The target is the fucolectin tachylectin-4 pentraxin-1 domain-containing protein of Crassostrea gigas.

Target sequence: MTKAAGNASCATVIIRSKAFNSVAQFQGNVTTDQSSTYRYTAEDPKIDLTADLAVNGKFLNHRGGDCAGTNVDGIHIEAWWNISLPDLAIIYKINLMFRQDITRHYGYHVFINKEDINIEGLASLAPVYHEEDEEHPGVQNIIMFPGGIQGKQMYIYQNKSTPTDIDKSDQKNNVLDICEVEIWGI

Starting minibinder sequence: MEEHREELIEFFKELIKQAIEYIEKLEEAVKKSGSPESARRLQRQIKRAEQFIKEFKEIVKKL

Predicted complex (target, then binder):
């Protein structure tokens, strides 16, 4: 560890083609987007749950107002969130933090792409991870690639319908509530 | 390339540490699980993380 005084897990703060944590090293140099943006009205003032809330480093906040959120309506049959890194990397780990106290995200997909593509381009690709259809994931989800996966862009994608017990799950599963995403790579 | 080697070693050691901490959280969640299905999912996640640790330890050895 020579010049990386502020980063114990990476070579230096400025070496992005080396070891990185996407939140700590790329702050401001990533692009995020999502299929829609929910306006959280349970608080005053109201809060737009924009895609960049998932990369603001507040990984301990798992409440609704702290997370990137897509719309809960009947218009959107798919929900996605994406991040584009400044350069192609080799990705070894994804740390994905969902909103607590909800019953969503079962069956979600992760795509890792070597270039930035639009959502329509995912139809011809296979996900690198597909969560089980029958169980809801927990708040923290760590997805690992011991051999590494080359990637510049990642999508989190959901198209699975709400469970049939609507009274207990009044929110559509084709909604994403993502509180933090970290990508660890080189 | 000596600097990059040590940086990579530290990078993979940090990932191993985080995986160990994650397993501890998952083991606690298994104990608190309300259903066999949830417990089995958590146990599969633990096995994946254990394999991750094994493979990254091998990478560190070769660096």
């Amino acid at each position: 560890m020579t010049k990386a005084a502020g980063n114990a897990s990476c070579a230096t703060v400025i070496i992005r083609s080396k070891a990185f944590n996407s939140v700590a090293q790329f702050q401001g140099n990533v692009t995020t987007d999502q299929s829609s943006t929910y306006r959280y009205t349970a608080e005053d003032p109201k809060i737009d749950l924009t895609a960049d809330l998932a990369v603001n480093g507040k990984f301990l906040n798992h409440r609704g107002g702290d997370c990137a959120g897509t719309n809960v309506d009947g218009i959107h049959i798919e929900a996605w969130w994406n991040i584009s890194l400044p350069d192609l990397a080799i990705i070894y780990k994804i740390n994905l933090m969902f909103r607590q106290d909800i019953t969503r995200h079962y069956g979600y997909h992760v795509f890792i792409n070597k270039e930035d593509i639009n959502i329509e381009g995912l139809a011809s690709l296979a996900p690198v991870y597909h969560e089980e259809d029958e169980e809801h994931p927990g708040v923290q989800n760590i997805i690992m690639f011991p051999g590494g996966i080359q990637g510049k862009q990642m999508y989190i994608y959901q198209n699975k319908s709400t469970p049939t017990d609507i009274d207990k799950s009044d929110q559509k599963n084709n909604v994403l509530d993502i509180c933090e995403v970290e990508i660890w790579g080189i | 390339m000596e600097e990059h080697r040590e940086e990579l070693i530290e990078f993979f050691k940090e990932l191993i540490k985080q995986a160990i901490e994650y397993i501890e959280k998952l083991e606690e969640a298994v104990k608190k699980s309300g259903s066999p299905e949830s417990a089995r999912r958590l146990q599969r996640q633990i096995k994946r993380a254990e394999q991750f640790i094994k493979e990254f330890k091998e990478i560190v050895k070769k660096l």

Nothing here is measured; every structure and every effect on binding is a computed prediction.

Round 1. Binder R41, on helix 2, forms a salt bridge with target E131 and rests against E132 and E135. Does changing R to A at position 41 improve, impair or maintain predicted binding?

Result: It likely impairs binding severely, so the starting design remains the incumbent, the best so far. A41 only grazes target H136, although binder R44 takes over the bridge to target E131. Alanine seems too short to engage this loop.

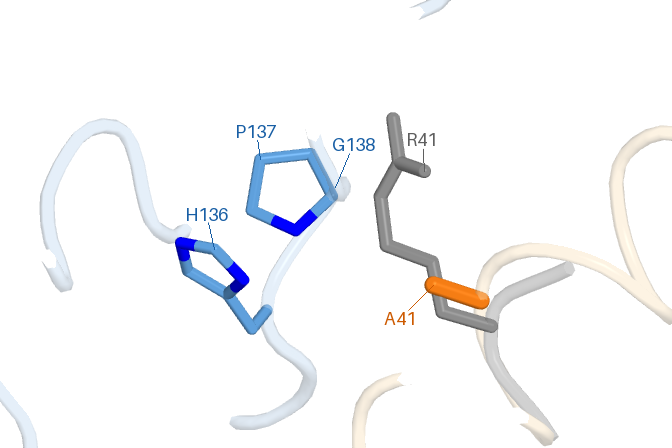
R to A at position 41 near target H136, P137 and G138, with the old binder overlaid on the new pose (old side chain gray, new orange, target blue). Each close-up shows one of several predicted models, with close polar atoms joined by dashes; a bond that most other predictions lack is treated as absent in the text.

Round 2. Binder K25, on helix 1, hydrogen-bonds to target Q140. Good or bad for binding: K to M at position 25?

Result: Good, by prediction, and the variant becomes the incumbent. M25 lies against target Q140, and binder L15 and Y22 gain contact with target Y92 and N141, respectively. Methionine may help by covering the glutamine without bringing a charge into the interface.

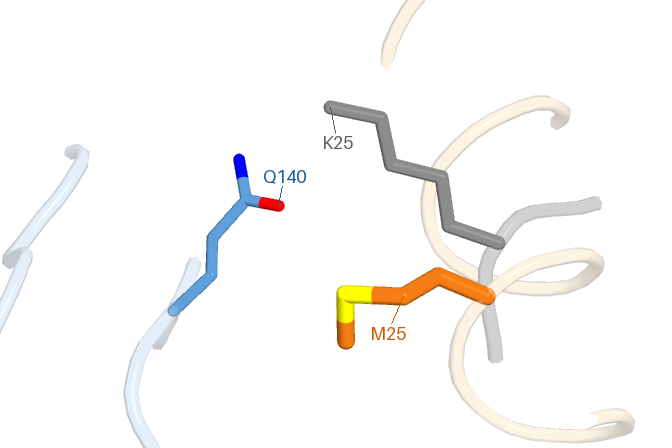
K to M at position 25, beside target Q140.

Round 3. Binder Y22 lies along target Q140, N141 and I142, hydrogen-bonding to the I142 backbone. Binder M25 meets target Q140, and binder I59 skims target P146. Is binding increased, decreased or unchanged by Y to E at position 22, M to I at position 25 and I to K at position 59?

Result: Predicted binding is decreased, and the incumbent stays. The binder shifts, with E22 bridging to target K93 and still touching I142, while binder I25 has no lasting contact and K59 only faint ones. The new salt bridge may be a poor substitute for the lost packing, though no change is isolated.

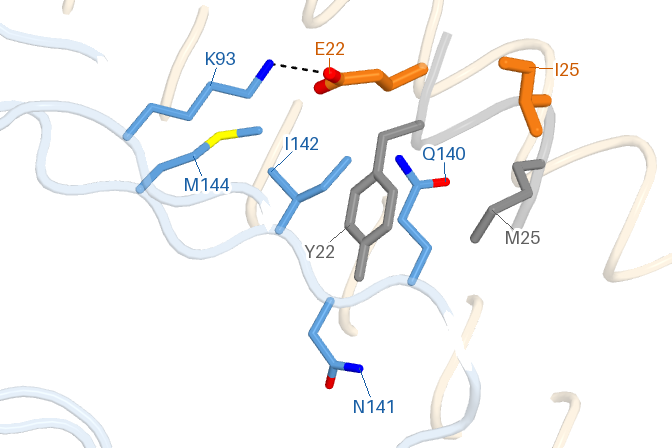
Y to E at position 22 and M to I at position 25, with target K93, Q140 and I142.

Round 4. Binder A19 sits against target M144, and binder Y22 against target Q140 through I142. Is a variant with A to R at position 19 and Y to F at position 22 better than, worse than or the same as the incumbent?

Result: Far worse in prediction, and it is dropped. The binder cannot be placed reliably, so contacts offer no explanation. Arginine might crowd the space alanine fits, or the lost tyrosine hydroxyl might matter.

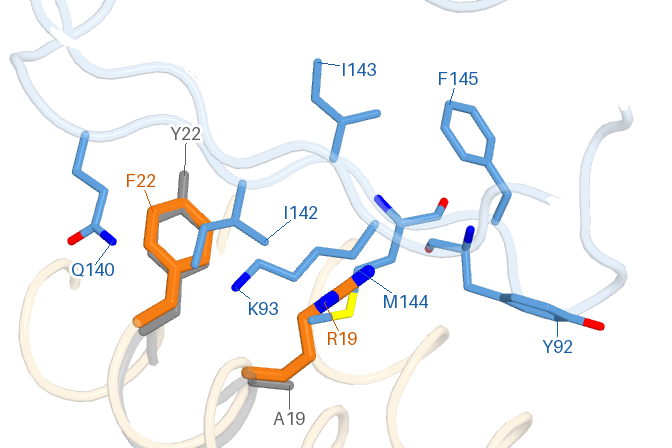
A to R at position 19 and Y to F at position 22, overlaid on the earlier pose near target Q140, I142 and M144.

Round 5. Binder E14 leans on target W184, and binder E37 brushes target E135. Would E to M at position 14 with E to G at position 37 strengthen the binder's grip?

Result: Yes, it strengthens modelled binding, and both changes carry forward. M14 and G37 keep the same partners, while binder F11 gains contact with target A19. Methionine plausibly suits the tryptophan ring better, and removing a negative charge near target E135 could also help.

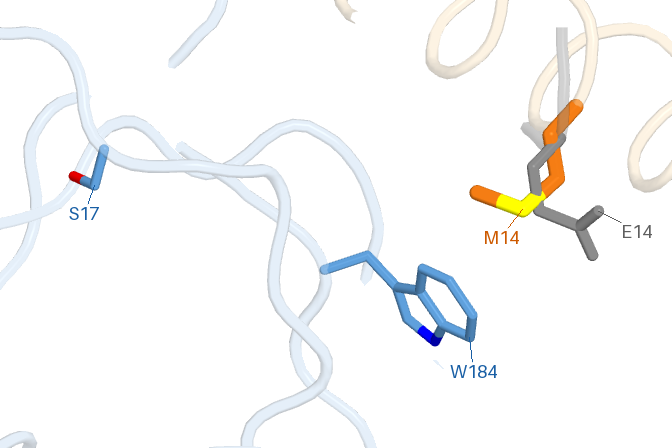
E to M at position 14, with target S17 and W184.

Round 6. Binder F11 nestles among target A19, Y92, W184, G185 and I186. Would swapping the incumbent for a variant with F to A at position 11 improve binding?

Result: No, it is a large predicted setback, and F11 stays. Of those target residues, the alanine reaches only A19, probably leaving a largely hydrophobic patch unfilled.

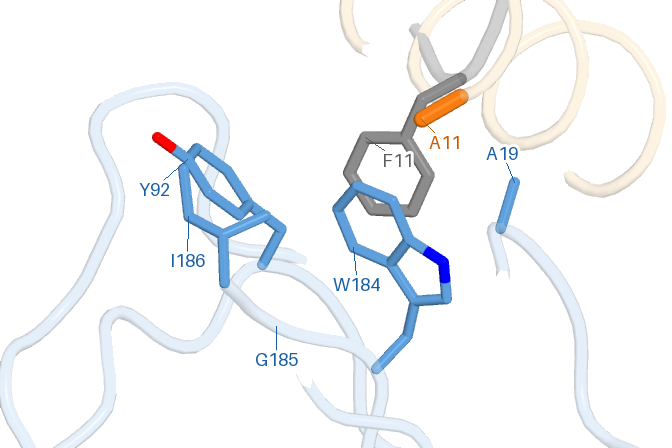
F to A at position 11, with target A19, Y92, W184 and I186.

Round 7. Binder F56, on helix 2, covers target M144 and P146. Would you estimate that F to L at position 56 improves, impairs or maintains binding?

Result: It likely maintains binding, and the incumbent is kept. L56 meets target Y92 instead, while binder A49 and F52 pick up target M144 and F145, respectively. The surrounding packing seems able to adjust to a smaller hydrophobic residue.

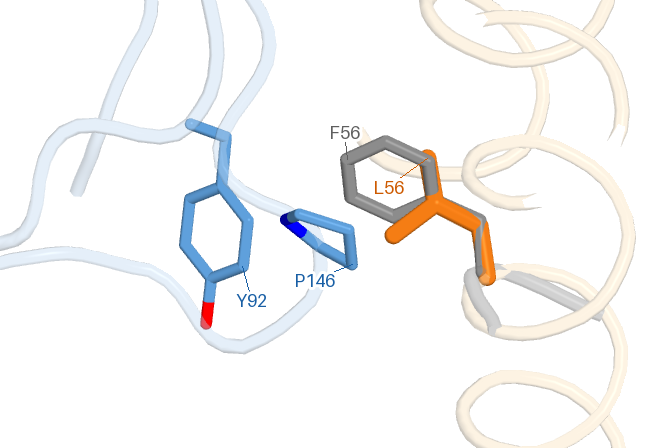
F to L at position 56 near target Y92 and P146, with the old binder overlaid on the new pose.

Round 8. Binder L15 touches target Y92 and K93, while binder Y22 lines target Q140 through I142 and bonds to the backbone there. Good or bad for binding: L to I at position 15 with Y to W at position 22?

Result: Neither good nor bad, as computed, so neither change is kept. I15 contacts target K93 and W184. Binder W22 covers the same stretch without the hydrogen bond, suggesting that another large ring can serve.

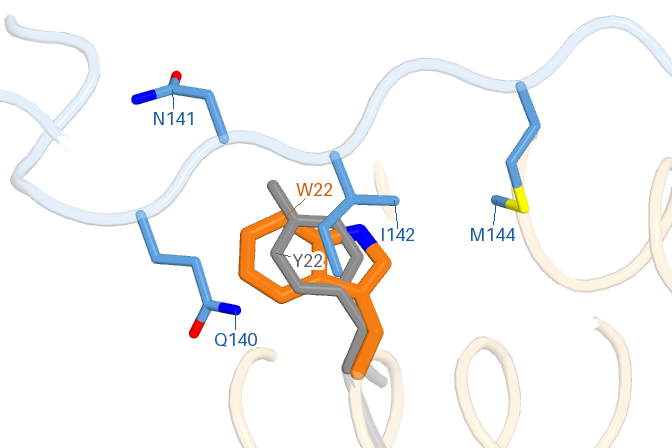
Y to W at position 22, with target Q140, N141 and I142.

Round 9. Binder E7 has no stable partner, F11 fills the patch around target Y92 and W184, and binder F52 meets target M144 and P146. Is binding increased, decreased or unchanged by E to D at position 7, F to L at position 11 and F to E at position 52?

Result: Predicted binding is about unchanged, and the incumbent stands. Binder D7 grazes target R16, binder L11 contacts target A19, F20 and Y92, and binder E52 keeps its predecessor's partners. Leucine apparently supplies bulk at position 11 that alanine lacks.

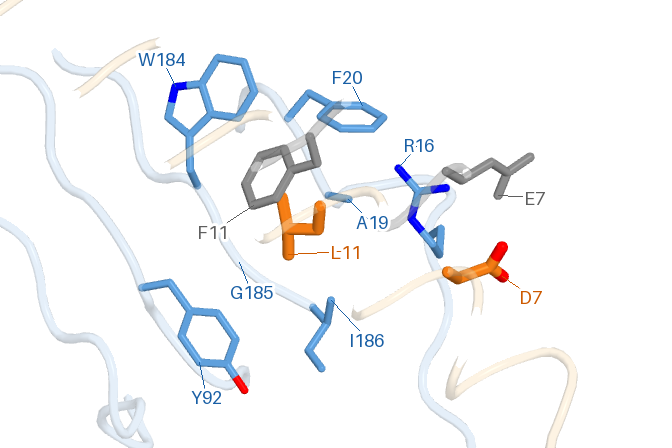
F to L at position 11 and E to D at position 7, with target R16, A19, F20 and Y92.

Round 10. Binder H4 makes no lasting contact, and Q18 hydrogen-bonds to target K93. Binder R41 bridges to target E131 and touches E132, E135 and P137. Is binding better, worse or the same with H to A at position 4, Q to D at position 18 and R to W at position 41?

Result: Better, by prediction, and all three changes enter the incumbent. A4 stays free, while D18 forms a salt bridge with target K93. Binder W41 hydrogen-bonds to target E131 and lies on P137, G138 and N141, and binder R40 and R44 gain bridges to target E135 and E131, respectively. Both ring packing and charge pairing may contribute.

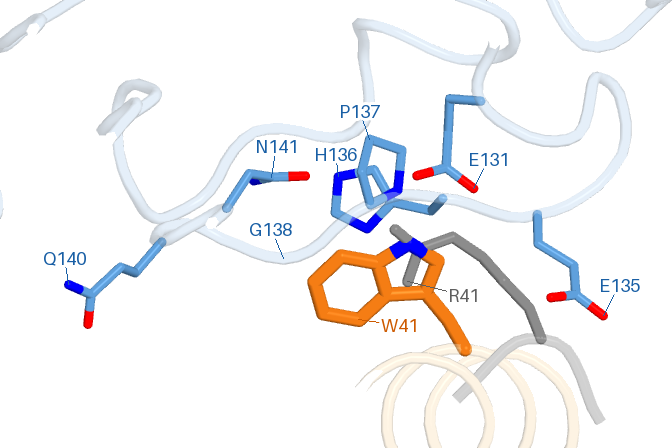
R to W at position 41, with target E131, P137, G138 and N141.

Round 11. Binder A4 is unengaged, D18 pairs with target K93, and binder W41 spans target E131, P137, G138 and N141. Would A to I at position 4, D to E at position 18 and W to N at position 41 tighten the grip?

Result: No, the predicted grip weakens greatly, and the incumbent holds. I4 finds no partner and E18 preserves the salt bridge, but N41 rests only on target E135. Losing the large side chain is the likeliest cause, echoing round 1.

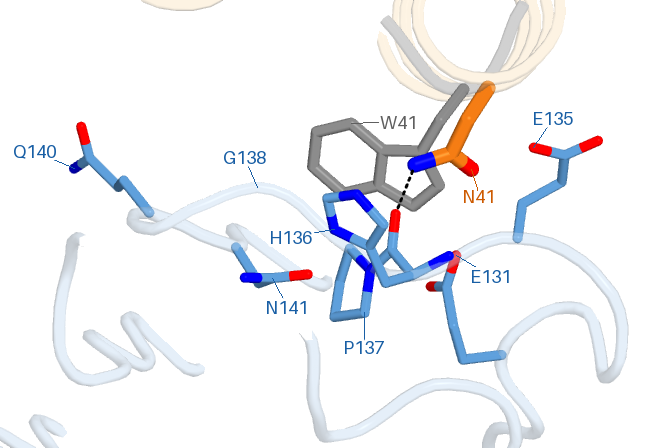
W to N at position 41, with target E131, E135 and P137.

Round 12. Binder L15 touches target Y92, K93 and M144, while binder R48 and E55 meet target Y129 and P146, respectively. Would adopting L to V at position 15, R to L at position 48 and E to D at position 55 improve on the incumbent?

Result: No, a major setback is predicted, and the changes are discarded. V15 contacts only target W184, binder L48 loses hold of the target, and binder D55 retains target P146. Shorter reach at position 15, 48 or both may be responsible.

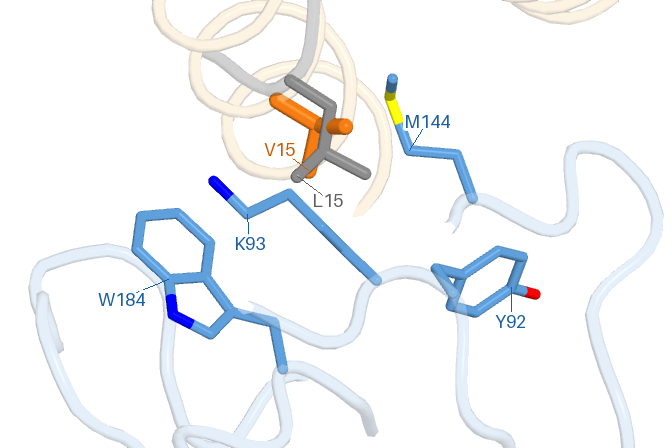
L to V at position 15, with target Y92, K93, M144 and W184.

Round 13. Binder E3 lacks a regular partner, and Y22 lies on target Q140 and I142, bonding to their backbones. Binder R44 bridges to target E131 and E135 and touches E132. Do E to L at position 3, Y to T at position 22 and R to K at position 44 improve, impair or maintain binding?

Result: They likely impair it sharply, and none is kept. In a shifted pose, binder L3 reaches target I186 and binder K44 pairs with target E131, E132 and E135, but binder T22 merely skims target K93 and I142. With charge pairing preserved, the missing ring is the main suspect.

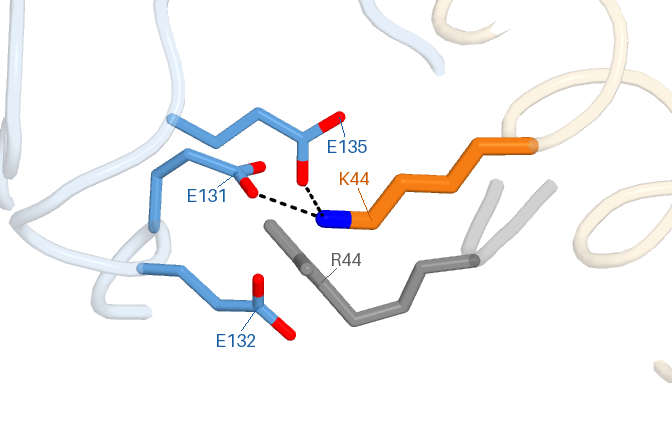
R to K at position 44, with target E131, E132 and E135.

Round 14. Binder K47 has no persistent contact, and F52 rests on target I143 and M144. Good or bad for binding: K to R at position 47 with F to A at position 52?

Result: Neither, in prediction, and the incumbent remains. R47 is also unengaged, and A52 still reaches target M144. As in round 9, this ring appears dispensable despite lying at the interface.

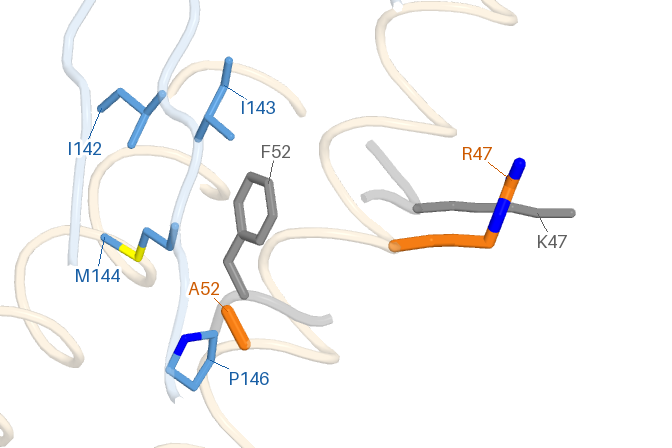
F to A at position 52 and K to R at position 47, with target I143, M144 and P146.

Round 15. Binder L15 adjoins target Y92, K93 and M144, and binder F56 adjoins target Y92, M144 and P146. Would you classify binding as increased, decreased or unchanged after L to S at position 15 and F to Y at position 56?

Result: Computed binding is greatly decreased, so the incumbent stays. S15 no longer holds the target, and binder M14 loses target W184, although binder Y56 hydrogen-bonds to the target's Y92 backbone and keeps P146. Small, polar serine probably leaves a gap, but the tyrosine may share the blame.

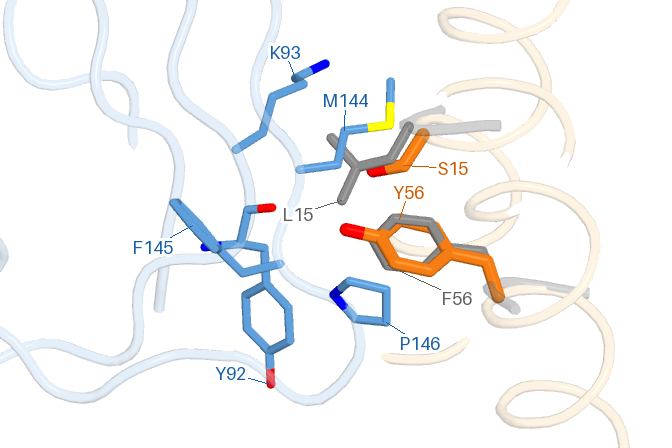
L to S at position 15 and F to Y at position 56, with target Y92, K93, M144 and P146.

Round 16. Binder A4 has no settled contact, and Q45 only brushes target Y129 and E131. Would trading the incumbent for a variant with A to D at position 4 and Q to H at position 45 improve binding?

Result: No, it is predicted to be a lateral move and is not adopted. D4 grazes target S17, and binder H45 hydrogen-bonds to target Y129 and E131. These bonds may do little more than replace bonds to water.

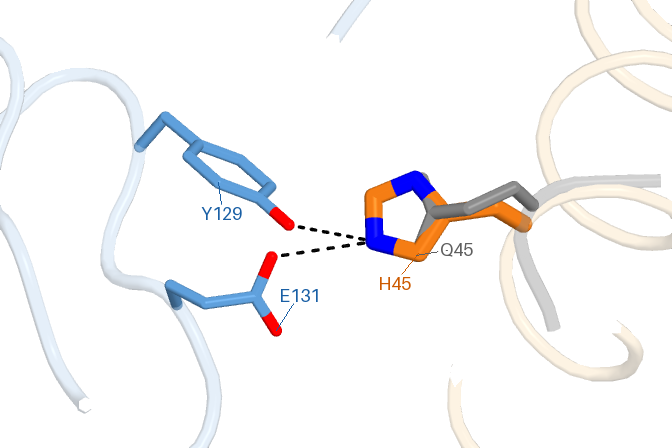
Q to H at position 45, with target Y129 and E131.

The best design overall is the incumbent from round 10, predicted to bind far better than the start. It carries H to A at position 4, E to M at position 14, Q to D at position 18, K to M at position 25, E to G at position 37 and R to W at position 41.

Final sequence: MEEAREELIEFFKMLIKDAIEYIEMLEEAVKKSGSPGSARWLQRQIKRAEQFIKEFKEIVKKL

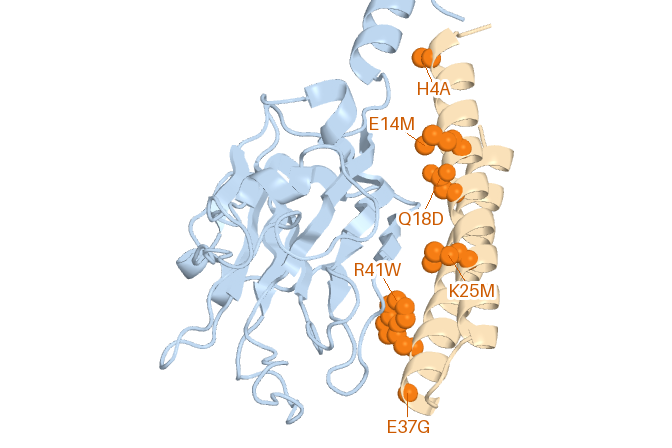
The final complex, with the target pale blue, the binder pale orange and side chains that differ from the start as orange spheres.

On binder helix 1, the predictions favor substantial hydrophobic side chains facing the target's Y92 and W184 region: F or L at position 11, and L or I at 15. They also favor Y or W at 22 and M at 25, along the target strand bearing Q140. Binder M14 against target W184 and binder D18 opposite target K93 belong to improved variants, though neither is tested alone.

On helix 2, the predictions favor a large residue at position 41, with W in the best design, and positive charges nearby to meet target E131 and E135. Binder position 56 accepts F or L, position 52 is permissive, and added hydrogen bonds at 45 bring no evident gain.

The clearest things to avoid are alanine at binder positions 11 and 41. Less certainly, because they come with other changes, the predictions also disfavor V or S at 15, R at 19, E, T or F at 22, N at 41 and L at 48.